An arginine on one of the strands of Gp52 stood out at this binding site, with three residues of the starting nanobody's CDR3 gathered around it. The effects described here, like the structures, came from a prediction model and may not match real binding.

Target, Gp52: MSVITDRFEAVDESGNKYNVVVRQDVIDTSTFAEQSSELSLKEYRLSNGEPLNRVSENVFRLVRSGVEITRI

Starting nanobody: QVQLVESGGGSVQAGGSLRLSCVASGDVSLIYRLGWFRQAPGKEREGVAALRVSDGSTYYADSVKGRFTVSLDNAKNTVYLQMNSLKPEDTALYYCAAQARAPGSSSSGIYNAYWGQGTQVTVSA

Predicted structure:
């Protein structure tokens, strides 16, 4: 189950602002015999739910439109 | 960064089969897991099938076990989803997904989710 761990604003090259939500979950790496190692999986979305792919540390791409936005 | 491009979606009658493909490009050496999610209108996105790149181990949602098969062609960086015995409830937008090490991060175990644009699968009764 993922939880919201961060929110921030980003801006595209036209100056439009976006609200980004970060969700984090634990990646299950368990072996058949032991408790899983915890790995952190981050997922980025706009507040309206639209998915983002992280391009670099502060740049993200809207999956559907291809627009790039930069964390302020 | 990782780019994912899906193909192979379409319309089929119940009982039919489809094979989805997803080509991964970019920083493909960083990919830990490749797989498929789906989302039907008005429902939350759900995991369907996935494959861990390091050892090829697979995961399937209970609703698709025995009907769907995920596989990976490492040479082509392409993950496939073979969908057999399709049912109307399998109708959804199917997304290729990757879990890859975060750009600029150390070896802290931080991964980012990457998504394709999706390919529609429609199963009519």

Numbering runs sequentially along each chain, without an antibody scheme. The arginine was target R54, touched by binder P103, N112 and Y114. Nearby, the CDR3 backbone paired with a target strand at S40 and K42. Each mutant was built on the best design up to that point, called the parent sequence. All edited positions are the binder's.

## Mutant 1

Per the model, P to I at position 103, G to R at 109 and N to D at 112 together probably enhanced recognition of the target. N112 had only rested against target R54, whereas the negatively charged D112 formed a salt bridge with it. R109 kept glycine's backbone hydrogen bond to target S40 and added packing on E38 and L39. I103 retained proline's contact with target S56 but not R54. The salt bridge was a plausible contributor, though no edit was tested alone. This became the parent sequence.

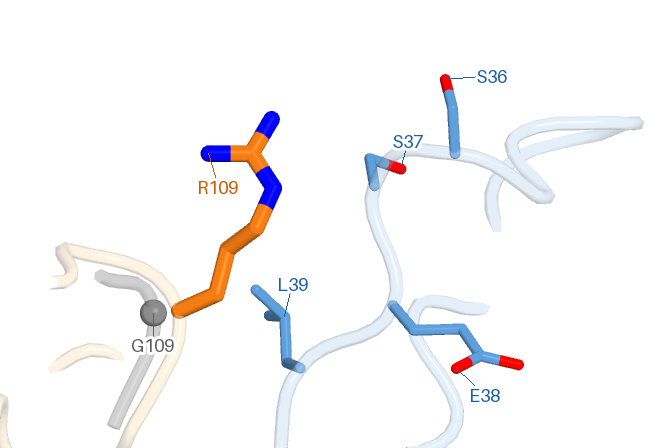
G to R at position 109 beside target S36 to L39, with the old side chain gray, the new one orange and target residues blue. Dashes in these pictures mark polar contacts in a single prediction; the description keeps to bonds found in a majority of the models.

## Mutant 2

The mutant with I to T at position 103 showed essentially unchanged predicted binding. The smaller, polar threonine gave up target S56 and only grazed R54, suggesting that the S56 contact was worth little. The parent sequence stayed.

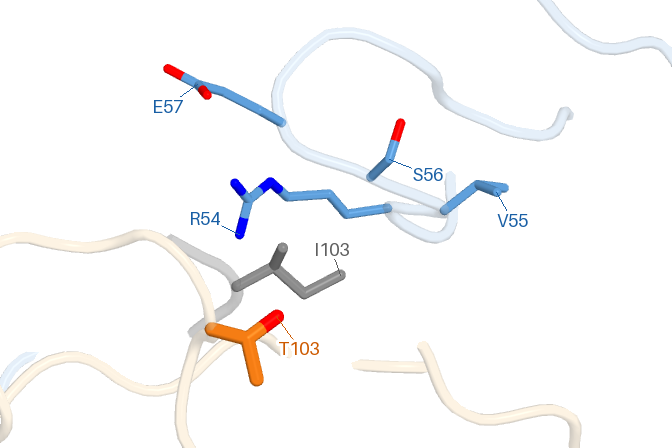
I to T at position 103, near target R54 to E57.

## Mutant 3

For predicted binding, combining R to L at position 109, D to Y at 112 and Y to T at 114 was very harmful. The model could not place this nanobody reliably, so its contacts were unknown. The edits removed both the acid that paired with target R54 and the ring that lay against N53 and R54, which may have left that patch unsupported.

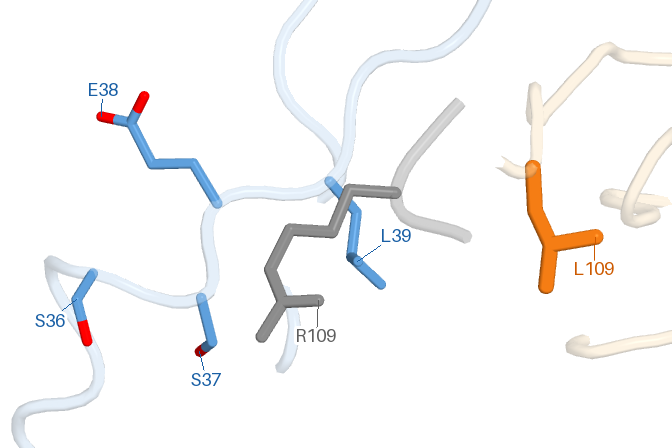
R to L at position 109, overlaid on the parent's pose, with target S36 to L39.

## Mutant 4

With I to W at position 103, R to L at 109 and A to M at 113, modelled recognition was poorer than in the parent sequence. W103 found no stable partner, and L109 lost target E38 while keeping L39 and S40. M113 made the same contacts as alanine, with target L41, K42 and E43, but neighbouring binder W115 lost its hydrogen bond to E43. Extra bulk beside the paired strand might have been responsible, though the edits could not be separated.

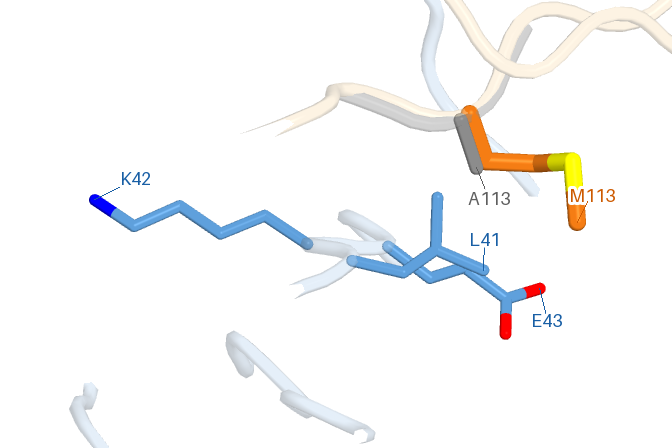
A to M at position 113, with target L41, K42 and E43.

## Mutant 5

After I to D at position 103, predicted affinity stayed about level with the parent sequence. Aspartate left target S56 and merely brushed R54 without forming a salt bridge. An acid near this arginine apparently needed the right geometry to be useful. The edit was not kept.

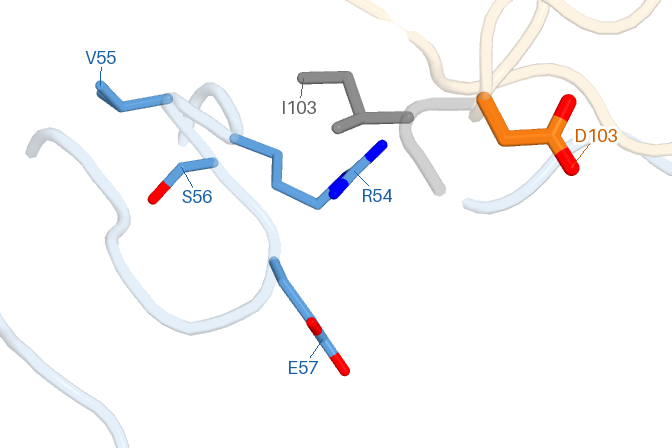
I to D at position 103, near target R54 to E57.

## Mutant 6

From what the model said, Y to W at position 114 likely had no real effect on binding. Tryptophan still covered target N53 and R54 and also reached V55, but lost tyrosine's hydrogen bond to the R54 backbone. Framework contacts shifted too, with binder E44 gaining a salt bridge to target R45 and binder W115 losing its bond to E43. Gains and losses may have cancelled, and tyrosine stayed.

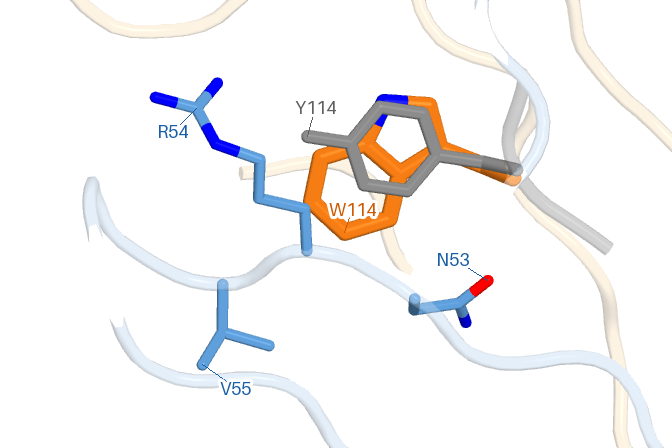
Y to W at position 114, with target N53, R54 and V55.

## Mutant 7

Per the model, I to T at position 110 probably left recognition intact. Isoleucine had lain against target K42, whose long aliphatic stem suits a hydrophobic neighbour, while threonine only skimmed L39 and S40. That packing therefore seemed dispensable, but the edit offered no gain and was dropped.

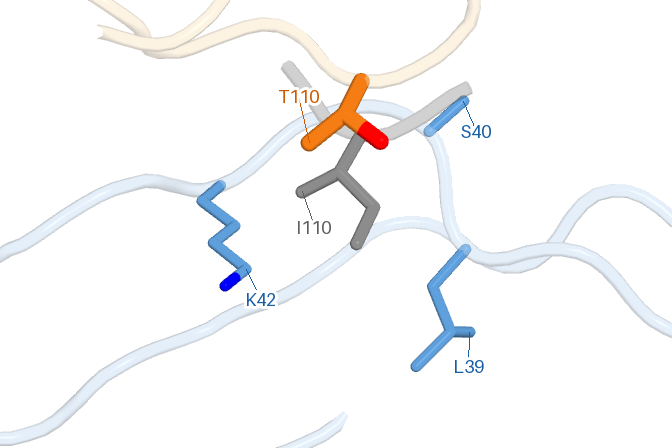
I to T at position 110, with target L39, S40 and K42.

## Mutant 8

The mutant carrying S to T at position 108, Y to H at 111 and Y to R at 114 showed reduced predicted binding. Y111 had touched target I27 and made backbone hydrogen bonds to S40 and K42. H111 lost these and made only glancing contact with L41 and K42, and the nanobody shifted on the target. R114 kept target N53 and the bond to the R54 backbone, but no longer packed on R54, a like charge. T108 had no lasting contact. Disturbed strand pairing was a reasonable, unproven explanation.

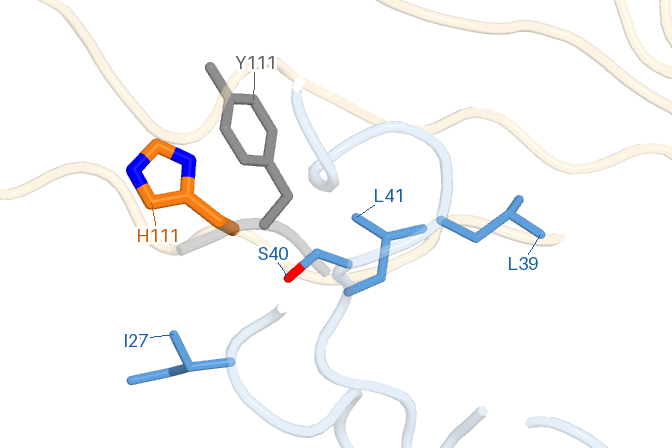
Y to H at position 111, with target I27, L39, S40 and L41.

## Mutant 9

For computed binding, Y to L at position 111 was beneficial. Leucine preserved both backbone bonds to target S40 and K42 and packed on L41 in place of I27. With only one edit, the gain belonged to this position. A compact aliphatic side chain probably fitted this hydrophobic face of the strand better than an aromatic ring, polar or otherwise. This became the parent sequence.

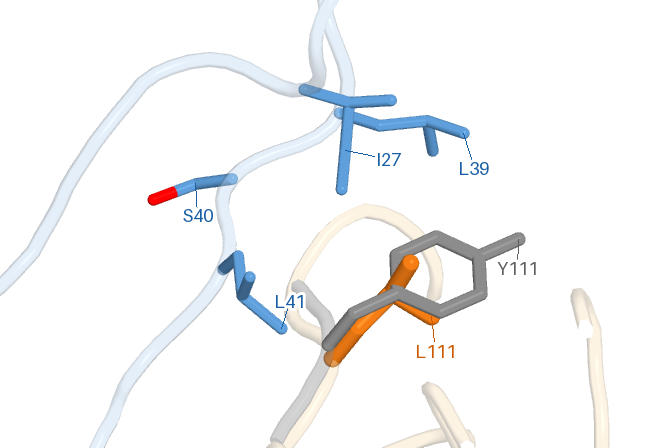
Y to L at position 111, with target I27, L39, S40 and L41.

## Mutant 10

With T to S at position 58, I to M at 103 and S to D at 108, predicted recognition roughly equalled that of the parent sequence. Position 58, in CDR2, lost a faint contact with target F32. M103 traded packing on target S56 for light touches along R54 to S56, and D108 grazed L39 as serine had. These peripheral edits were not carried forward.

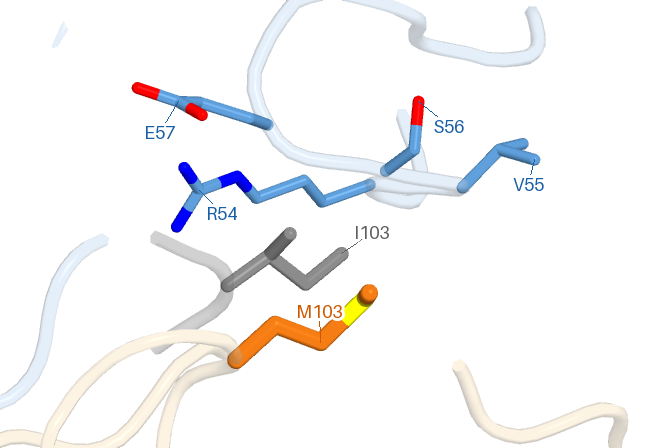
I to M at position 103, near target R54 to E57.

## Mutant 11

After D to W at position 55 and D to L at 112, predicted affinity fell below that of the parent sequence. W55 gave CDR2 a new contact with target F32, and L112 packed on K42 and R54, but the salt bridge was gone. Between two basic residues, an acid likely served better than a hydrocarbon, although a cost from W55 could not be excluded.

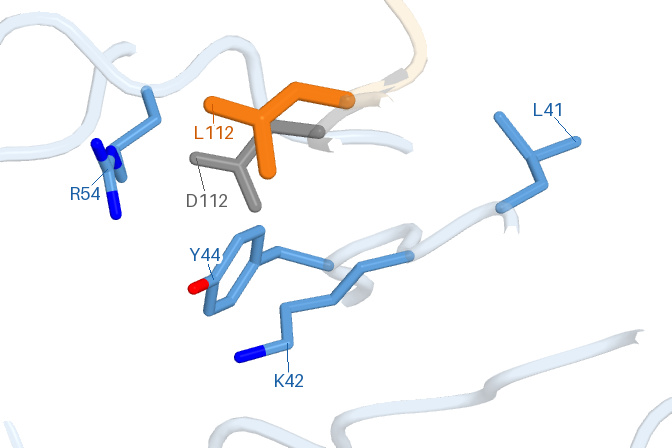
D to L at position 112, with target L41, K42, Y44 and R54.

## Mutant 12

From what the model said, Y to F at position 59 likely made no difference to binding. Neither ring in this CDR2 position held a consistent contact with the target, so the hydroxyl had no evident job there. The parent sequence stayed.

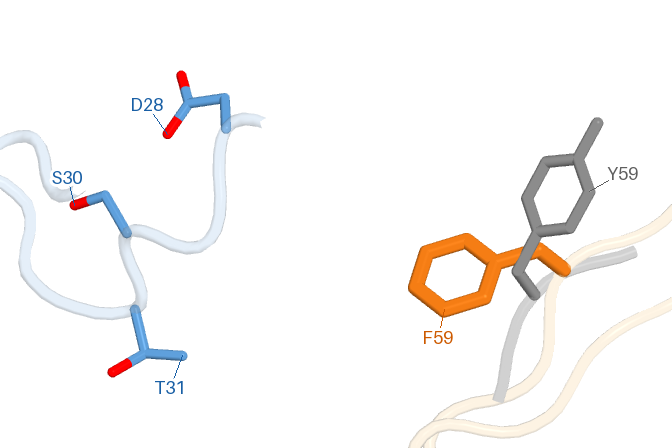
Y to F at position 59, with target D28, S30 and T31.

## Mutant 13

Per the model, R to Q at position 109 probably preserved recognition. Glutamine packed on target L39 instead of E38 and kept the backbone bond to S40. The positive charge thus appeared unnecessary, despite the acidic neighbour. Arginine was retained.

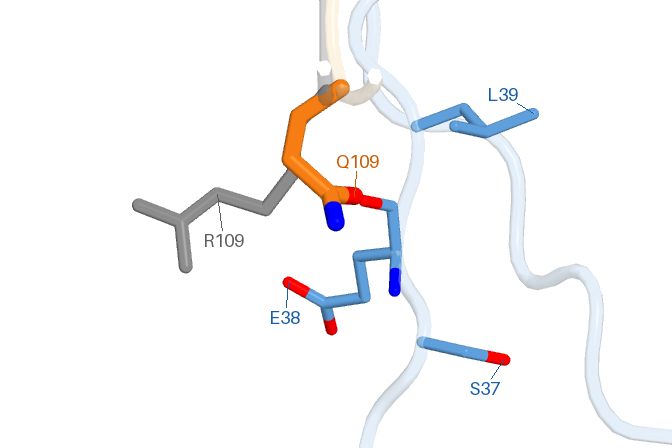
R to Q at position 109, with target S37, E38 and L39.

## Mutant 14

The mutant with S to F at position 57 and Q to M at 99 showed improved predicted binding. Q99 had touched only target L41, while M99 reached both L41 and I27, placing a flexible nonpolar chain on the patch beside binder L111. Position 57 had no persistent target contact before or after, so methionine was the likelier contributor, though it was not tested alone. Both edits entered the parent sequence.

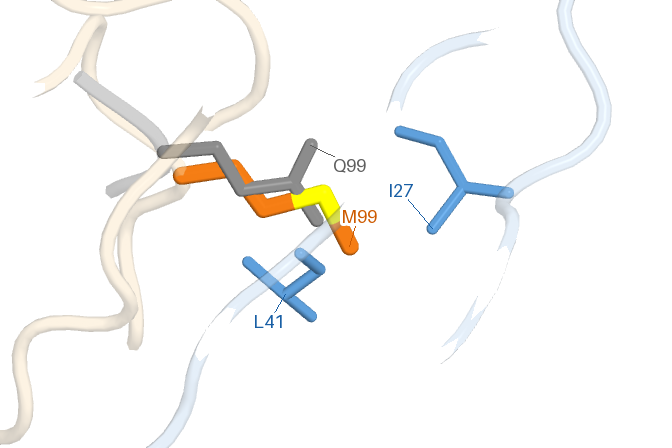
Q to M at position 99, with target I27 and L41.

## Mutant 15

For modelled binding, I to Y at position 103, R to M at 109 and Y to W at 114 were severely harmful together. Y103 lost target S56 and the backbone hydrogen bond that I103 made to R54 in this parent. M109 lost arginine's bond to the target E38 backbone, and W114 lost the bond to the R54 backbone. Binder Q1 also let go of target R61. These losses may have added up, but each position had tolerated a substitution earlier, and the contacts did not fully explain so large a drop.

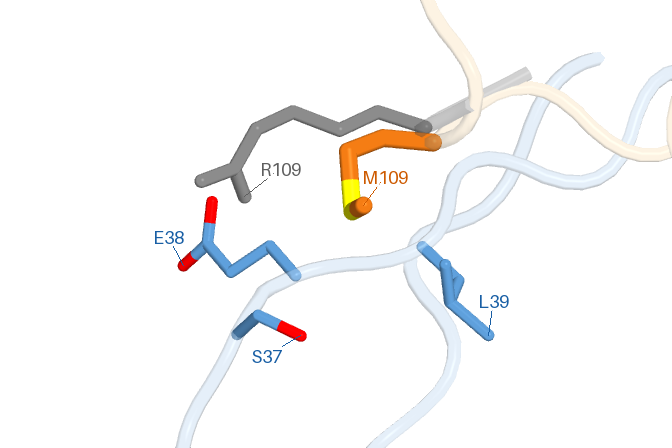
R to M at position 109, with target S37, E38 and L39.

## Mutant 16

With A to G at position 102, I to T at 103 and L to P at 111, predicted recognition was far poorer than in the parent sequence. No trustworthy binding position emerged. A102 had scarcely touched target R54, and T103 had been tolerated before, which made proline the main suspect. Lacking an amide hydrogen and fitting strands poorly, it could have broken the pairing with target S40 and K42.

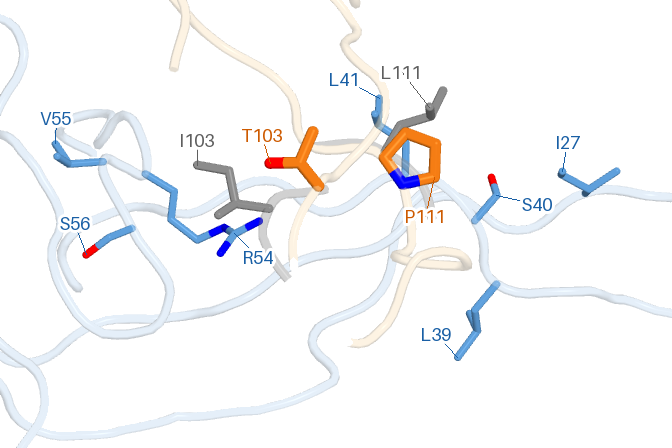
L to P at position 111 and I to T at 103, with target I27, L39 to L41 and R54 to S56.

## Mutant 17

After R to T at position 33, expected affinity was lower than in the parent sequence. This CDR1 arginine had hydrogen-bonded to the backbone of target D28, in a loop beside the hydrophobic patch. Threonine made no stable contact, presumably being too short to reach. Arginine stayed.

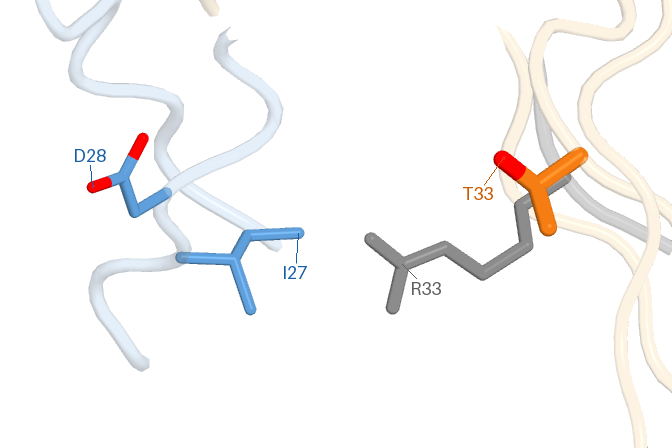
R to T at position 33, with target I27 and D28.

## The final design

Mutant 14 was the best overall, predicted to bind far better than the start, with a confidently modelled interface. It carried F57, M99, I103, R109, L111 and D112.

Final sequence: QVQLVESGGGSVQAGGSLRLSCVASGDVSLIYRLGWFRQAPGKEREGVAALRVSDGFTYYADSVKGRFTVSLDNAKNTVYLQMNSLKPEDTALYYCAAMARAIGSSSSRILDAYWGQGTQVTVSA

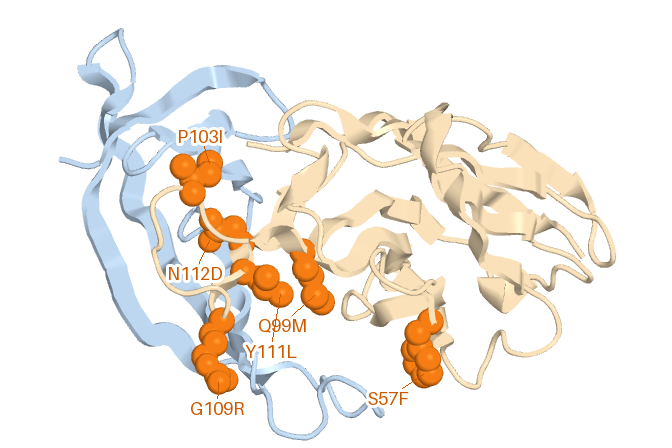
The whole final complex, with the target pale blue, the binder pale orange and side chains that differ from the start as orange spheres.

Against Gp52, the predictions favored a CDR3 that paired with target S40 and K42 through the backbone of binder positions 109, 111 and 113. They favored nonpolar side chains over target I27, L39 and L41, most clearly leucine at 111 and probably methionine at 99. Around target R54 they favored an acid at 112 and an aromatic ring at 114, and a long arginine at 33 to reach the D28 backbone. Binder W115 supported the interface at target E43, P51 and N53 throughout the starting and final models, but was never edited.

Positions 103, 109 and 110 accepted some polar replacements. The things to avoid were shortening R33 and, judging only from combined edits, proline or histidine at 111, losing the acid at 112, large aromatics at 103 and extra bulk at 113.